Q: What is the target?

A: A tail assembly chaperone from Rhodobacterales, or possibly one domain of it. The binder is a nanobody of 113 residues.

Q: These are the starting sequences.

Target: MTKFILADTPRYWWPVVVNMPDTDNPGQFAERTFKVLFEPRDQDAEAAERACVLAILDVEEQLKEDRMSLAAVIKDWDEIVDTDKTPVPFNAAKVDQMLRQPWARVAVWTAYHESMAGGAHLGN

Starting nanobody: QVQLVESGGGLVQPGRSLRLSCAASGYNIGFLESAWYRQAPGKQRELVASIFGEDDITYADSVKGRFTISRDNGKNTVYLQMNSLKPEDTAVYYCNVRFMGYWGQGTQVTVSS

Co-folded model of the target and the binder:
């Protein structure tokens, strides 16, 4: 039986599934996958982040804050390649480039939310 | 292409109800945090209600108990049920879904005798 490890700032790898237009099959979507190392904010920090972003009334500023907020919980990635199928190194500039793509940004947030929601609704 | 389209506004008498809809296309809104804002003439836009996940819902104090935010993922749509409408609810209502980078055009709600 594996023990629960109480850690201040847990980190874990999580799969990200992106549904995006398939350039080879017009009008269809294709599923793409990669992995992200998340370090989640605690519940109070998440609530504070949400309140901060919802107070931003300009769409461009809100989206910029969305990208920064999500980037802050991403600590590494794997299985992202360029057009030559060479692994893309993890760094701040490449993270921002990825999060500027709407399909990727939405997929990463969905994965982050799912990673924190798994098993949380236990019947104890 | 991402689009958010608000609908369901109109002119109603005080005490009546309206249901606003925000239909998303281009992305599945899933569990993305969704919110309704409103802006009355000459005032700053304000947060009315937000929904995060399945059951994390927030309301502005001025609408608590009268408005209900909900989401139907099958229709990729966020709703705002507005009951017991008052003249001070008169505004253009906008929906926002975080991370999508777009506000809709808004839908006008006018509450007057």
């Amino acid at each position: 039986m594996t023990k629960f490890i109480l850690a201040d700032t847990p980190r874990y790898w999580w799969p990200v599934v992106v549904n995006m237009p398939d350039t080879d099959n017009p009008g269809q979507f294709a599923e793409r996958t990669f992995k992200v190392l998340f370090e989640p904010r605690d519940q109070d920090a998440e609530a504070a982040e949400r309140a901060c972003v919802l107070a931003i009334l300009d769409v461009e500023e809100q989206l910029k804050e969305d990208r920064m907020s999500l980037a802050a919980v991403i600590k590494d990635w794997d299985e992202i390649v360029d057009t030559d199928k060479t692994p893309v190194p993890f760094n701040a500039a490449k993270v921002d480039q990825m999060l500027r793509q709407p399909w990727a940004r939405v997929a990463v947030w969905t994965a982050y939310h799912e990673s924190m929601a798994g098993g949380a609704h236990l019947g104890n | 292409q991402v689009q958010l389209v608000e609908s369901g506004g109109g002119l109603v008498q005080p005490g009546r109800s309206l249901r606003l809809s925000c239909a998303a296309s281009g992305y599945n809104i899933g569990f993305l945090e969704s919110a309704w804002y409103r802006q009355a003439p000459g005032k700053q836009r304000e947060l009315v209600a937000s929904i995060f996940g399945e059951d994390d819902i927030t309301y502005a104090d001025s609408v608590k108990g009268r408005f209900t935010i909900s989401r139907d993922n099958g229709k990729n749509t966020v709703y705002l049920q507005m009951n017991s409408l008052k003249p001070e609810d008169t505004a253009v209502y906008y929906c926002n879904v975080r991370f999508m980078g777009y506000w809709g055009q808004g839908t006008q709600v006018t509450v007057s005798s």

Where does the nanobody sit?

A: On a mostly helical surface formed by target residues from Glu49 to Leu70 and from Pro102 to His113. It mixes hydrophobic side chains, such as Leu54 and Trp109, with charged ones, such as Arg50 and Asp66. Numbering is sequential along each chain, not an antibody scheme. All structures and outcomes here are computed, with no lab measurement.

Q: The first design combines Phe31Asn in the binder's CDR1 loop with Gly101Tyr in CDR3. Phe31 packs on target His113, while Gly101 grazes target Val59 and Leu63. Tell me if the pair compromises predicted binding.

A: Yes, severely. No reliable bound arrangement emerges, so there are no new contacts to read. Losing an aromatic ring or crowding the glycine's position could each be responsible.

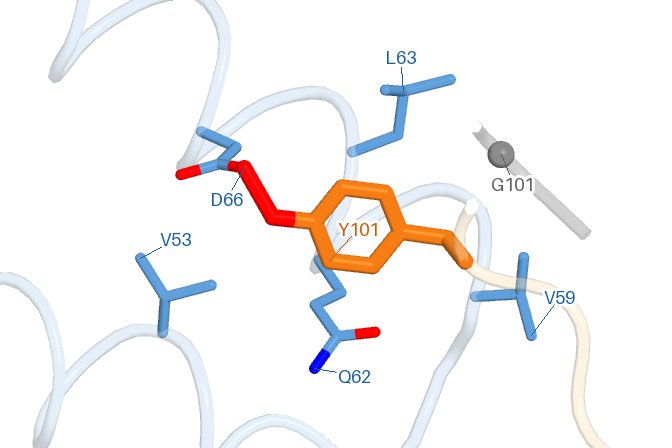
Gly101Tyr near target Val59, Gln62 and Leu63, with the old residue gray, the new one orange and the target's residues blue. Each close-up shows one of several predicted models, with close polar atoms joined by dashes; the description keeps to bonds found in a majority of the models.

Q: Next come Glu33Leu in CDR1 and Met100Leu in CDR3. Glu33 packs on target Arg50 and Leu54 and forms a salt bridge with Arg50; Met100 brushes target Arg105. Does this design at least match the start?

A: Yes, it surpasses it in predicted binding, and both edits carry forward. Leu33 keeps the packing without the salt bridge, and Leu100 makes only glancing contact. Binder Phe31 gains a backbone hydrogen bond to target Trp109 and packs on Thr110 and Glu114. Leucine may suit the nonpolar surface of Leu54, but neither edit can take the credit alone.

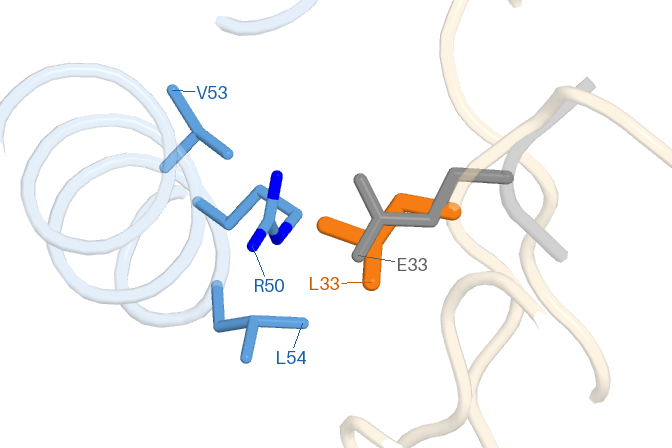
Glu33Leu beside target Arg50, Val53 and Leu54.

Q: Binder Leu32 packs on target Trp109, and binder Ser50 on target Leu54. Is binding preserved with Leu32Trp and Ser50Asn?

A: No, it is predicted to fall far below the best design so far. Both replacements keep those partners, but binder Tyr27 and Phe31 lose their hydrogen bonds to the target. The larger side chains may push CDR1 out of position.

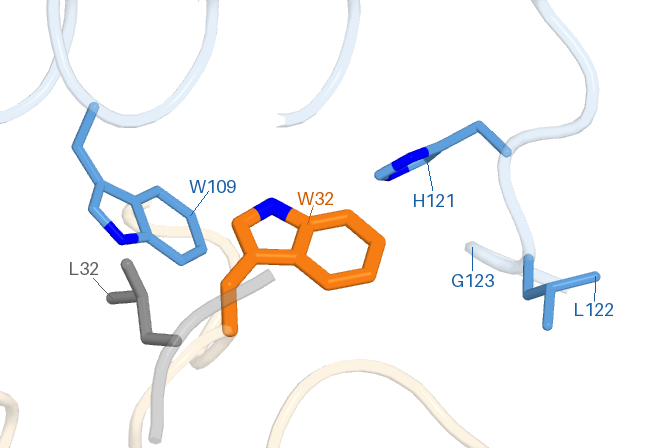
Leu32Trp with target Trp109, His121 and Leu122.

Q: Explain what Gly101Arg does, given that the glycine only skims target Val59 and Leu63.

A: It impairs predicted binding. Arg101 packs on target Leu63, but binder Tyr27 loses its hold on target Pro102 and Trp103. A long side chain here probably shifts how the nanobody sits.

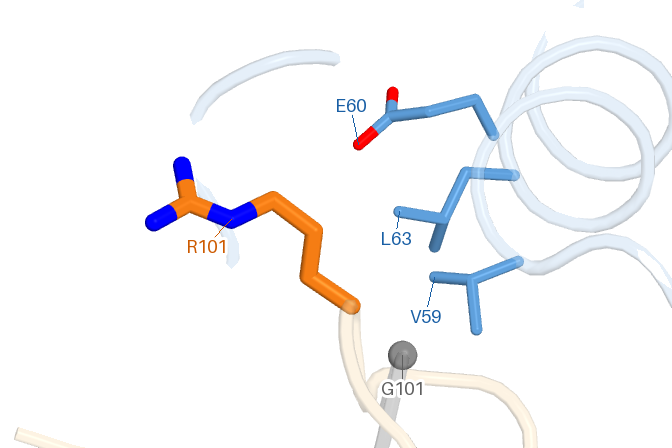
Gly101Arg near target Val59, Glu60 and Leu63.

Q: Binder Leu32 rests on target Trp109, and Phe52 in CDR2 on target Arg50, Trp109 and His113. Tell me if Leu32Ile with Phe52Arg compromises binding.

A: Yes, modelled binding is weaker. Neither position now packs on Trp109. Arg52 forms a salt bridge with target Glu46 but also lies near the like-charged Arg50. Lost packing and repulsion plausibly outweigh the new ion pair.

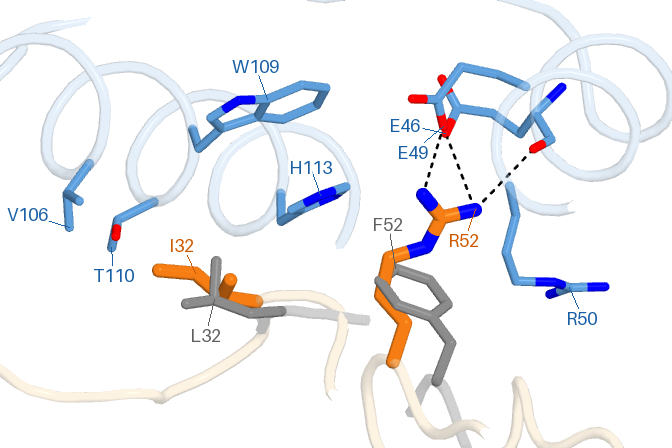
Phe52Arg and Leu32Ile with target Glu46, Arg50, Trp109 and His113.

Q: Binder Leu33 packs on target Arg50 and Leu54. Arg98 in CDR3 packs on target Val53 and Asp66, forming a salt bridge with the latter. Does Leu33Tyr with Arg98Lys keep pace with the best design so far?

A: No, the prediction falls far short. Tyr33 keeps leucine's partners, while Lys98 touches Asp66 but loses the salt bridge and Val53. Positive charge alone may not replace arginine's reach, though the bulky tyrosine could also contribute.

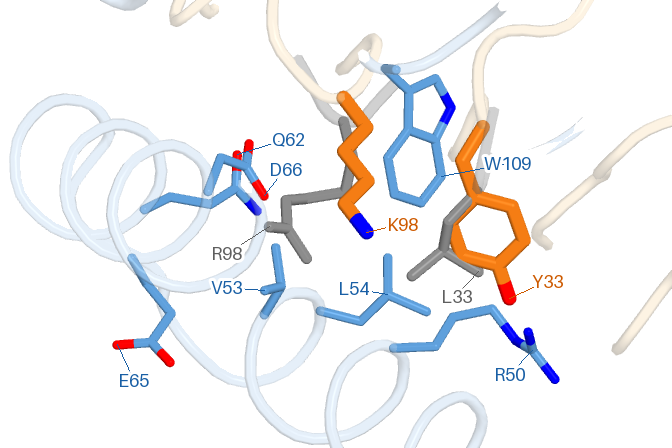
Arg98Lys and Leu33Tyr with target Arg50, Val53, Leu54 and Asp66.

Q: Binder Arg98 pairs with target Asp66, and Leu100 lightly touches target Leu63, Arg105 and Val106. Is binding preserved with Arg98Leu and Leu100Asp?

A: No, it is reduced in the prediction. Leu98 packs on target Gln62 and Asp66, and its backbone hydrogen-bonds to Arg105. Asp100 makes little contact. The new interactions apparently cannot offset losing the salt bridge and binder Tyr27's contacts with target Pro102 and Trp103.

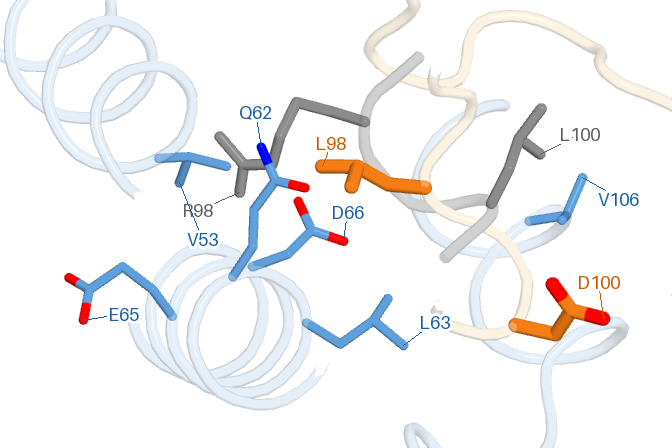
Arg98Leu and Leu100Asp near target Gln62, Leu63, Asp66 and Val106.

Q: Explain what Leu100Asp does alone, replacing that same lightly touching leucine.

A: It greatly impairs predicted binding, more than it does alongside Arg98Leu. Asp100 forms no salt bridge with nearby target Arg105, and binder Tyr27 again loses those contacts. An unpaired negative charge may be costly here, with the cost depending on the rest of the loop.

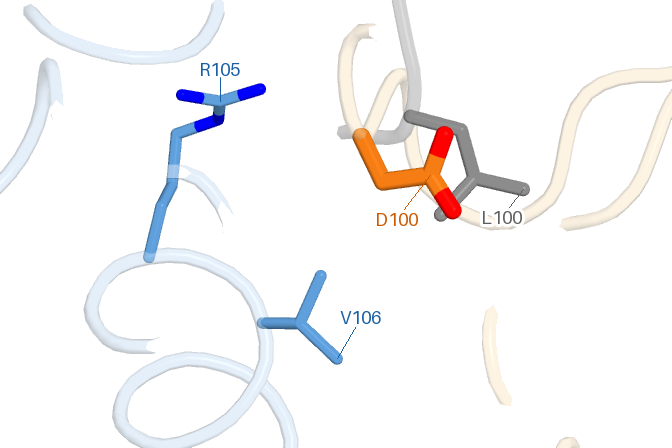
Leu100Asp beside target Arg105 and Val106.

Q: Binder Phe99 packs on target Asp66, Leu70, Arg105 and Trp109, and its backbone hydrogen-bonds to Asp66 and Arg105. Tell me if Phe99Gln compromises binding.

A: No, predicted binding is about the same, although the edit is not kept. Gln99 retains the Arg105 bond and Trp109 packing. Binder Arg98 gives up target Asp66 but finds Leu54 and the backbone of Ile56, which may compensate.

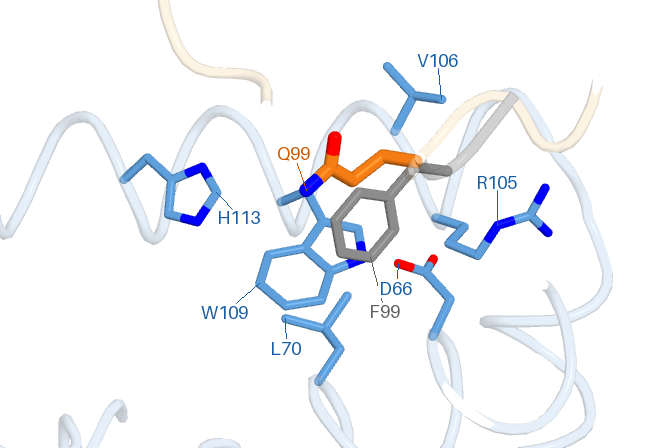
Phe99Gln among target Asp66, Leu70, Arg105 and Trp109.

Q: Binder Phe31 bonds through its backbone to target Trp109 and packs on Thr110 and Glu114. Binder Asp56 forms a salt bridge with target Arg50. Is Phe31Leu with Asp56Tyr at least as good as the best design so far?

A: No, it is predicted to fall short. Leu31 hardly reaches the target, and Tyr56 packs on Arg50 without pairing with its charge. Either loss could explain the drop.

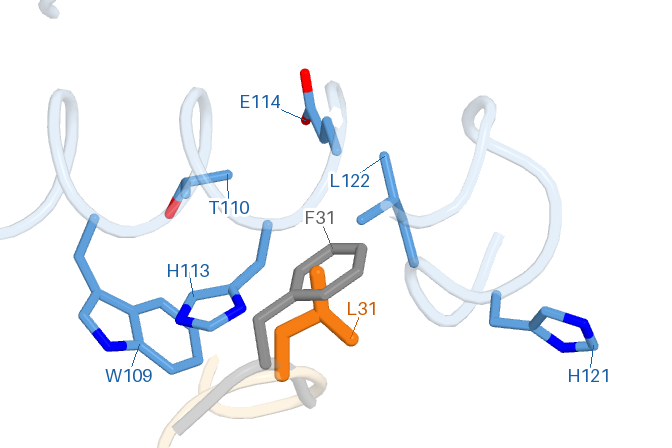
Phe31Leu near target Trp109, Thr110, His113 and Glu114.

Q: Return to binder Arg98, on target Val53 and Asp66, and Leu100, skimming target Leu63, Arg105 and Val106. Is binding preserved with Arg98Met and Leu100Thr?

A: No, computed binding drops. Met98 packs on target Val53, Leu54 and Gln62, while Thr100 packs on Val106 and bonds through its backbone to Arg105. Yet the salt bridge is gone, and binder Tyr27 leaves target Pro102 and Trp103. Local gains again seem to cost contacts elsewhere.

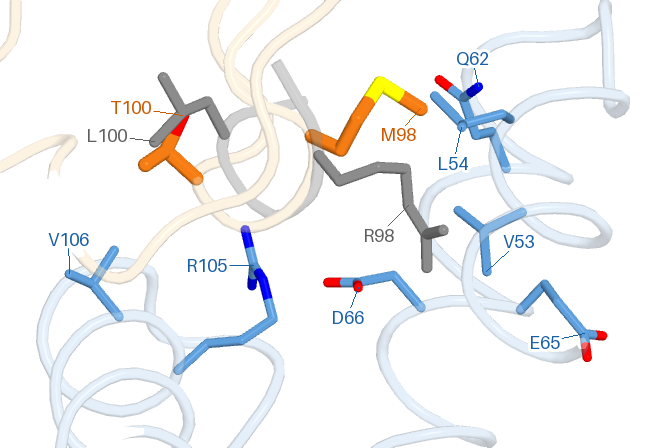
Arg98Met and Leu100Thr with target Val53, Leu54, Gln62 and Arg105.

Q: Explain what Arg98Gly with Gly101Asp does. The arginine pairs with target Asp66, and the glycine grazes target Val59 and Leu63.

A: It impairs predicted binding severely, leaving no trustworthy docked position. Removing a positive charge and adding a negative one near Asp66 may be unfavorable, and moving the glycine could reshape CDR3.

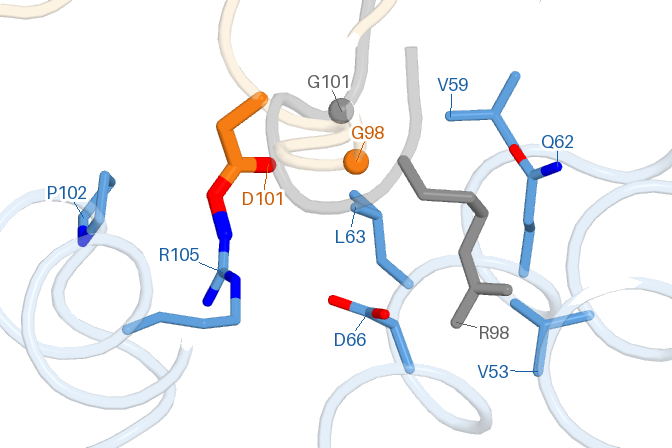
Arg98Gly and Gly101Asp near target Val53, Val59, Leu63 and Asp66.

Q: Binder Arg98 and Phe99 both contact target Asp66, with Phe99 also reaching Leu70, Arg105 and Trp109. Tell me if Arg98Met with Phe99Lys compromises binding.

A: Yes, heavily in the prediction. Met98 has no consistent contact. Lys99 keeps the backbone bond to Arg105 and touches Asp66 without a salt bridge. Shifting the positive charge along the loop apparently fails to reproduce arginine's role.

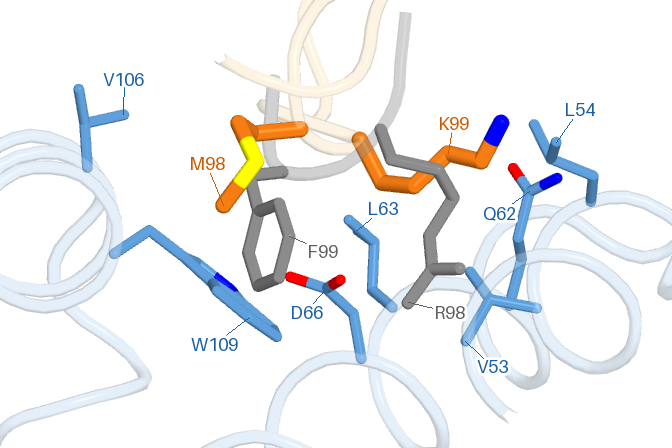
Phe99Lys and Arg98Met with target Val53, Asp66 and Trp109.

Q: Binder Leu33 packs on target Arg50 and Leu54, and binder Ser50 on Leu54 too. Does Leu33Arg with Ser50Thr reach the level of the best design so far?

A: Yes, it roughly matches it in predicted binding, without replacing it. Both positions keep their partners, even though Arg33 puts positive charge near Arg50. Its long hydrocarbon stem may stand in for leucine, suggesting that packing matters more than charge here.

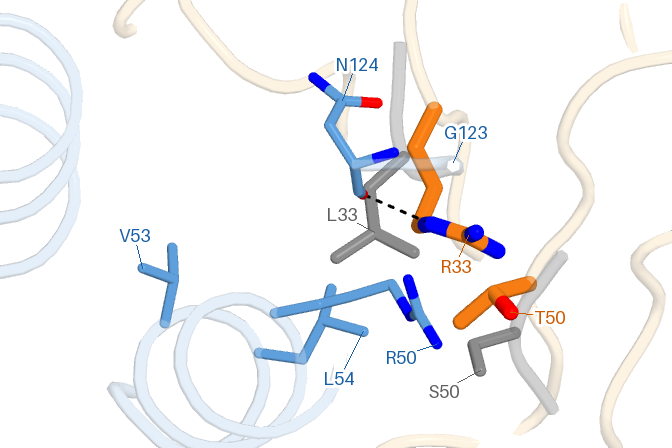
Leu33Arg and Ser50Thr beside target Arg50, Val53 and Leu54.

Q: Tyr27 in CDR1 packs on target Pro102, Trp103 and Val106, and hydrogen-bonds to the backbone of that Trp103. Is binding preserved with Tyr27Phe?

A: No, it is predicted to weaken. Phe27 retains only Val106, and binder Phe31 loses its bond to target Trp109. Since the edit removes just a hydroxyl, that group probably holds the ring in place.

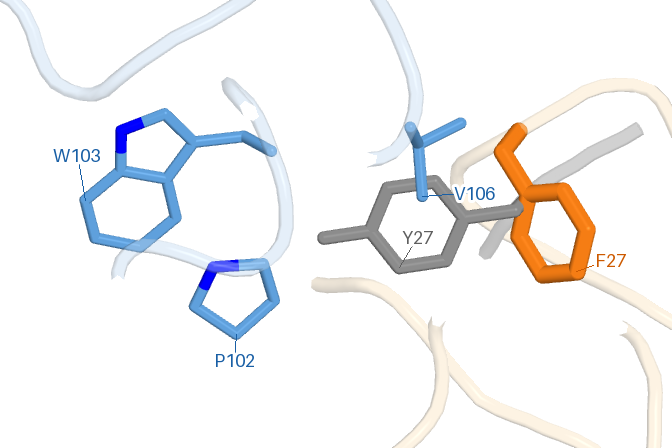
Tyr27Phe beside target Pro102, Trp103 and Val106.

Q: Explain what Gly101Tyr does by itself, where glycine brushes target Val59 and Leu63.

A: It impairs modelled binding. The ring scarcely meets Val59, while binder Tyr27 and Phe31 lose their hydrogen bonds to the target. As with arginine, the loop may need glycine's small size or backbone freedom.

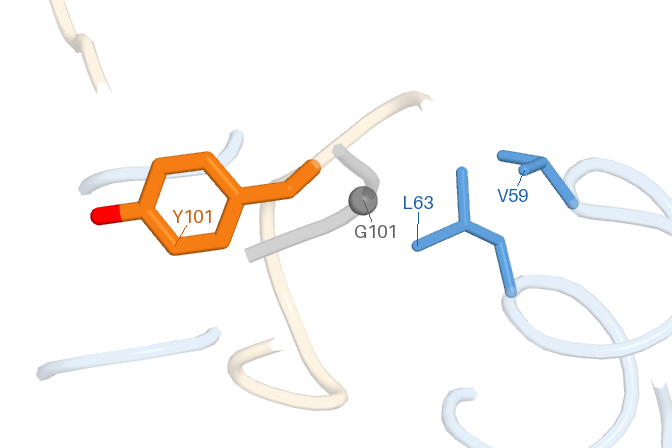
Gly101Tyr near target Val59 and Leu63.

Q: Binder Leu32 packs on target Trp109. Tell me if Leu32Trp alone compromises binding.

A: Yes, the prediction is worse. Trp32 adds target Thr110 and His113, but binder Tyr27 comes away from target Pro102 and Trp103, so the ring probably displaces CDR1. The drop is smaller than with Ser50Asn included, suggesting that asparagine adds its own cost.

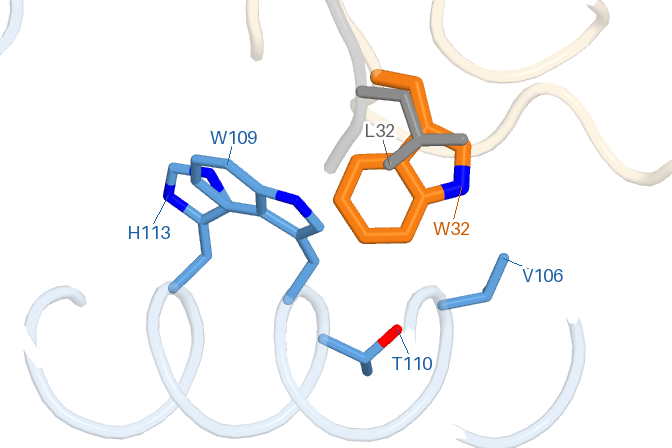
Leu32Trp with target Val106, Trp109, Thr110 and His113.

Q: With binder Leu32 on target Trp109 and Arg98 on target Val53 and Asp66, does Leu32Ile plus Arg98Leu measure up to the best design so far?

A: No, predicted binding is much weaker. Ile32 packs on target Val106 instead of Trp109, and binder Phe31 loses its contacts with Trp109, Thr110 and Glu114. Leu98 keeps the packing but cannot form a salt bridge. Both loops probably suffer.

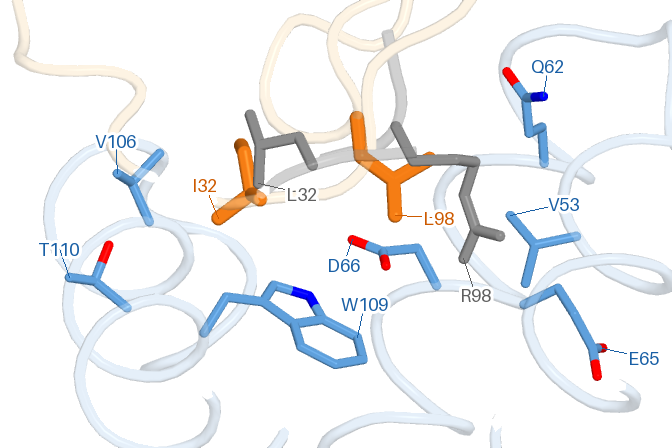
Arg98Leu and Leu32Ile with target Val53, Asp66, Val106 and Trp109.

Q: Glu54 in the binder's CDR2 makes no consistent contact with the target. Is binding preserved with Glu54Asp?

A: It is preserved and improved in the prediction, so the edit is kept. Asp54 has no lasting contact either, and binder Tyr27 and Phe31 even shed some packing. The contacts do not explain the gain.

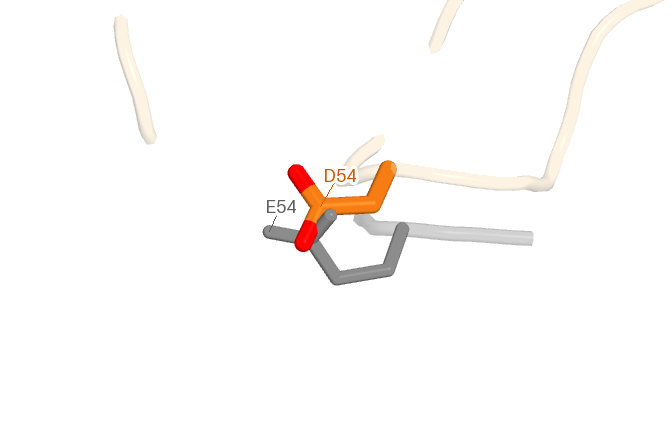
Glu54Asp, with no target residue close enough to be drawn.

Q: Which design is best overall?

A: The one carrying Glu33Leu, Glu54Asp and Met100Leu. Its modelled interface is confident, and its predicted binding is far better than the start's.

Final nanobody: QVQLVESGGGLVQPGRSLRLSCAASGYNIGFLLSAWYRQAPGKQRELVASIFGDDDITYADSVKGRFTISRDNGKNTVYLQMNSLKPEDTAVYYCNVRFLGYWGQGTQVTVSS

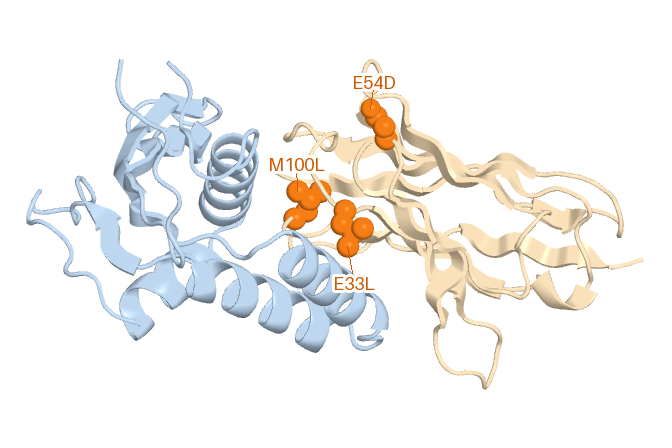
The whole final complex, with the target pale blue, the binder pale orange and the side chains that differ from the start as orange spheres.

Q: What does this target want from a binder?

A: The predictions favor tyrosine at binder position 27, hydrogen-bonded to the backbone of target Trp103, and Phe31, Leu32 and Phe52 around target Trp109 and His113. They favor arginine at 98, reaching target Glu49 and Asp66, and retain Asp56 against target Arg50. Every design replacing Arg98 fares worse, although each also carries another edit. Framework Tyr37 and Gln44 complete the interface at target Leu57.

Binder position 33 appears to need packing on target Leu54 more than a particular charge. Position 99 accepts phenylalanine or glutamine, and the best design has leucine at 100 and aspartate at 54. The predictions discourage replacing Gly101, putting aspartate at 100 or tryptophan at 32, and gaining local contacts at the expense of Tyr27's hydrogen bond.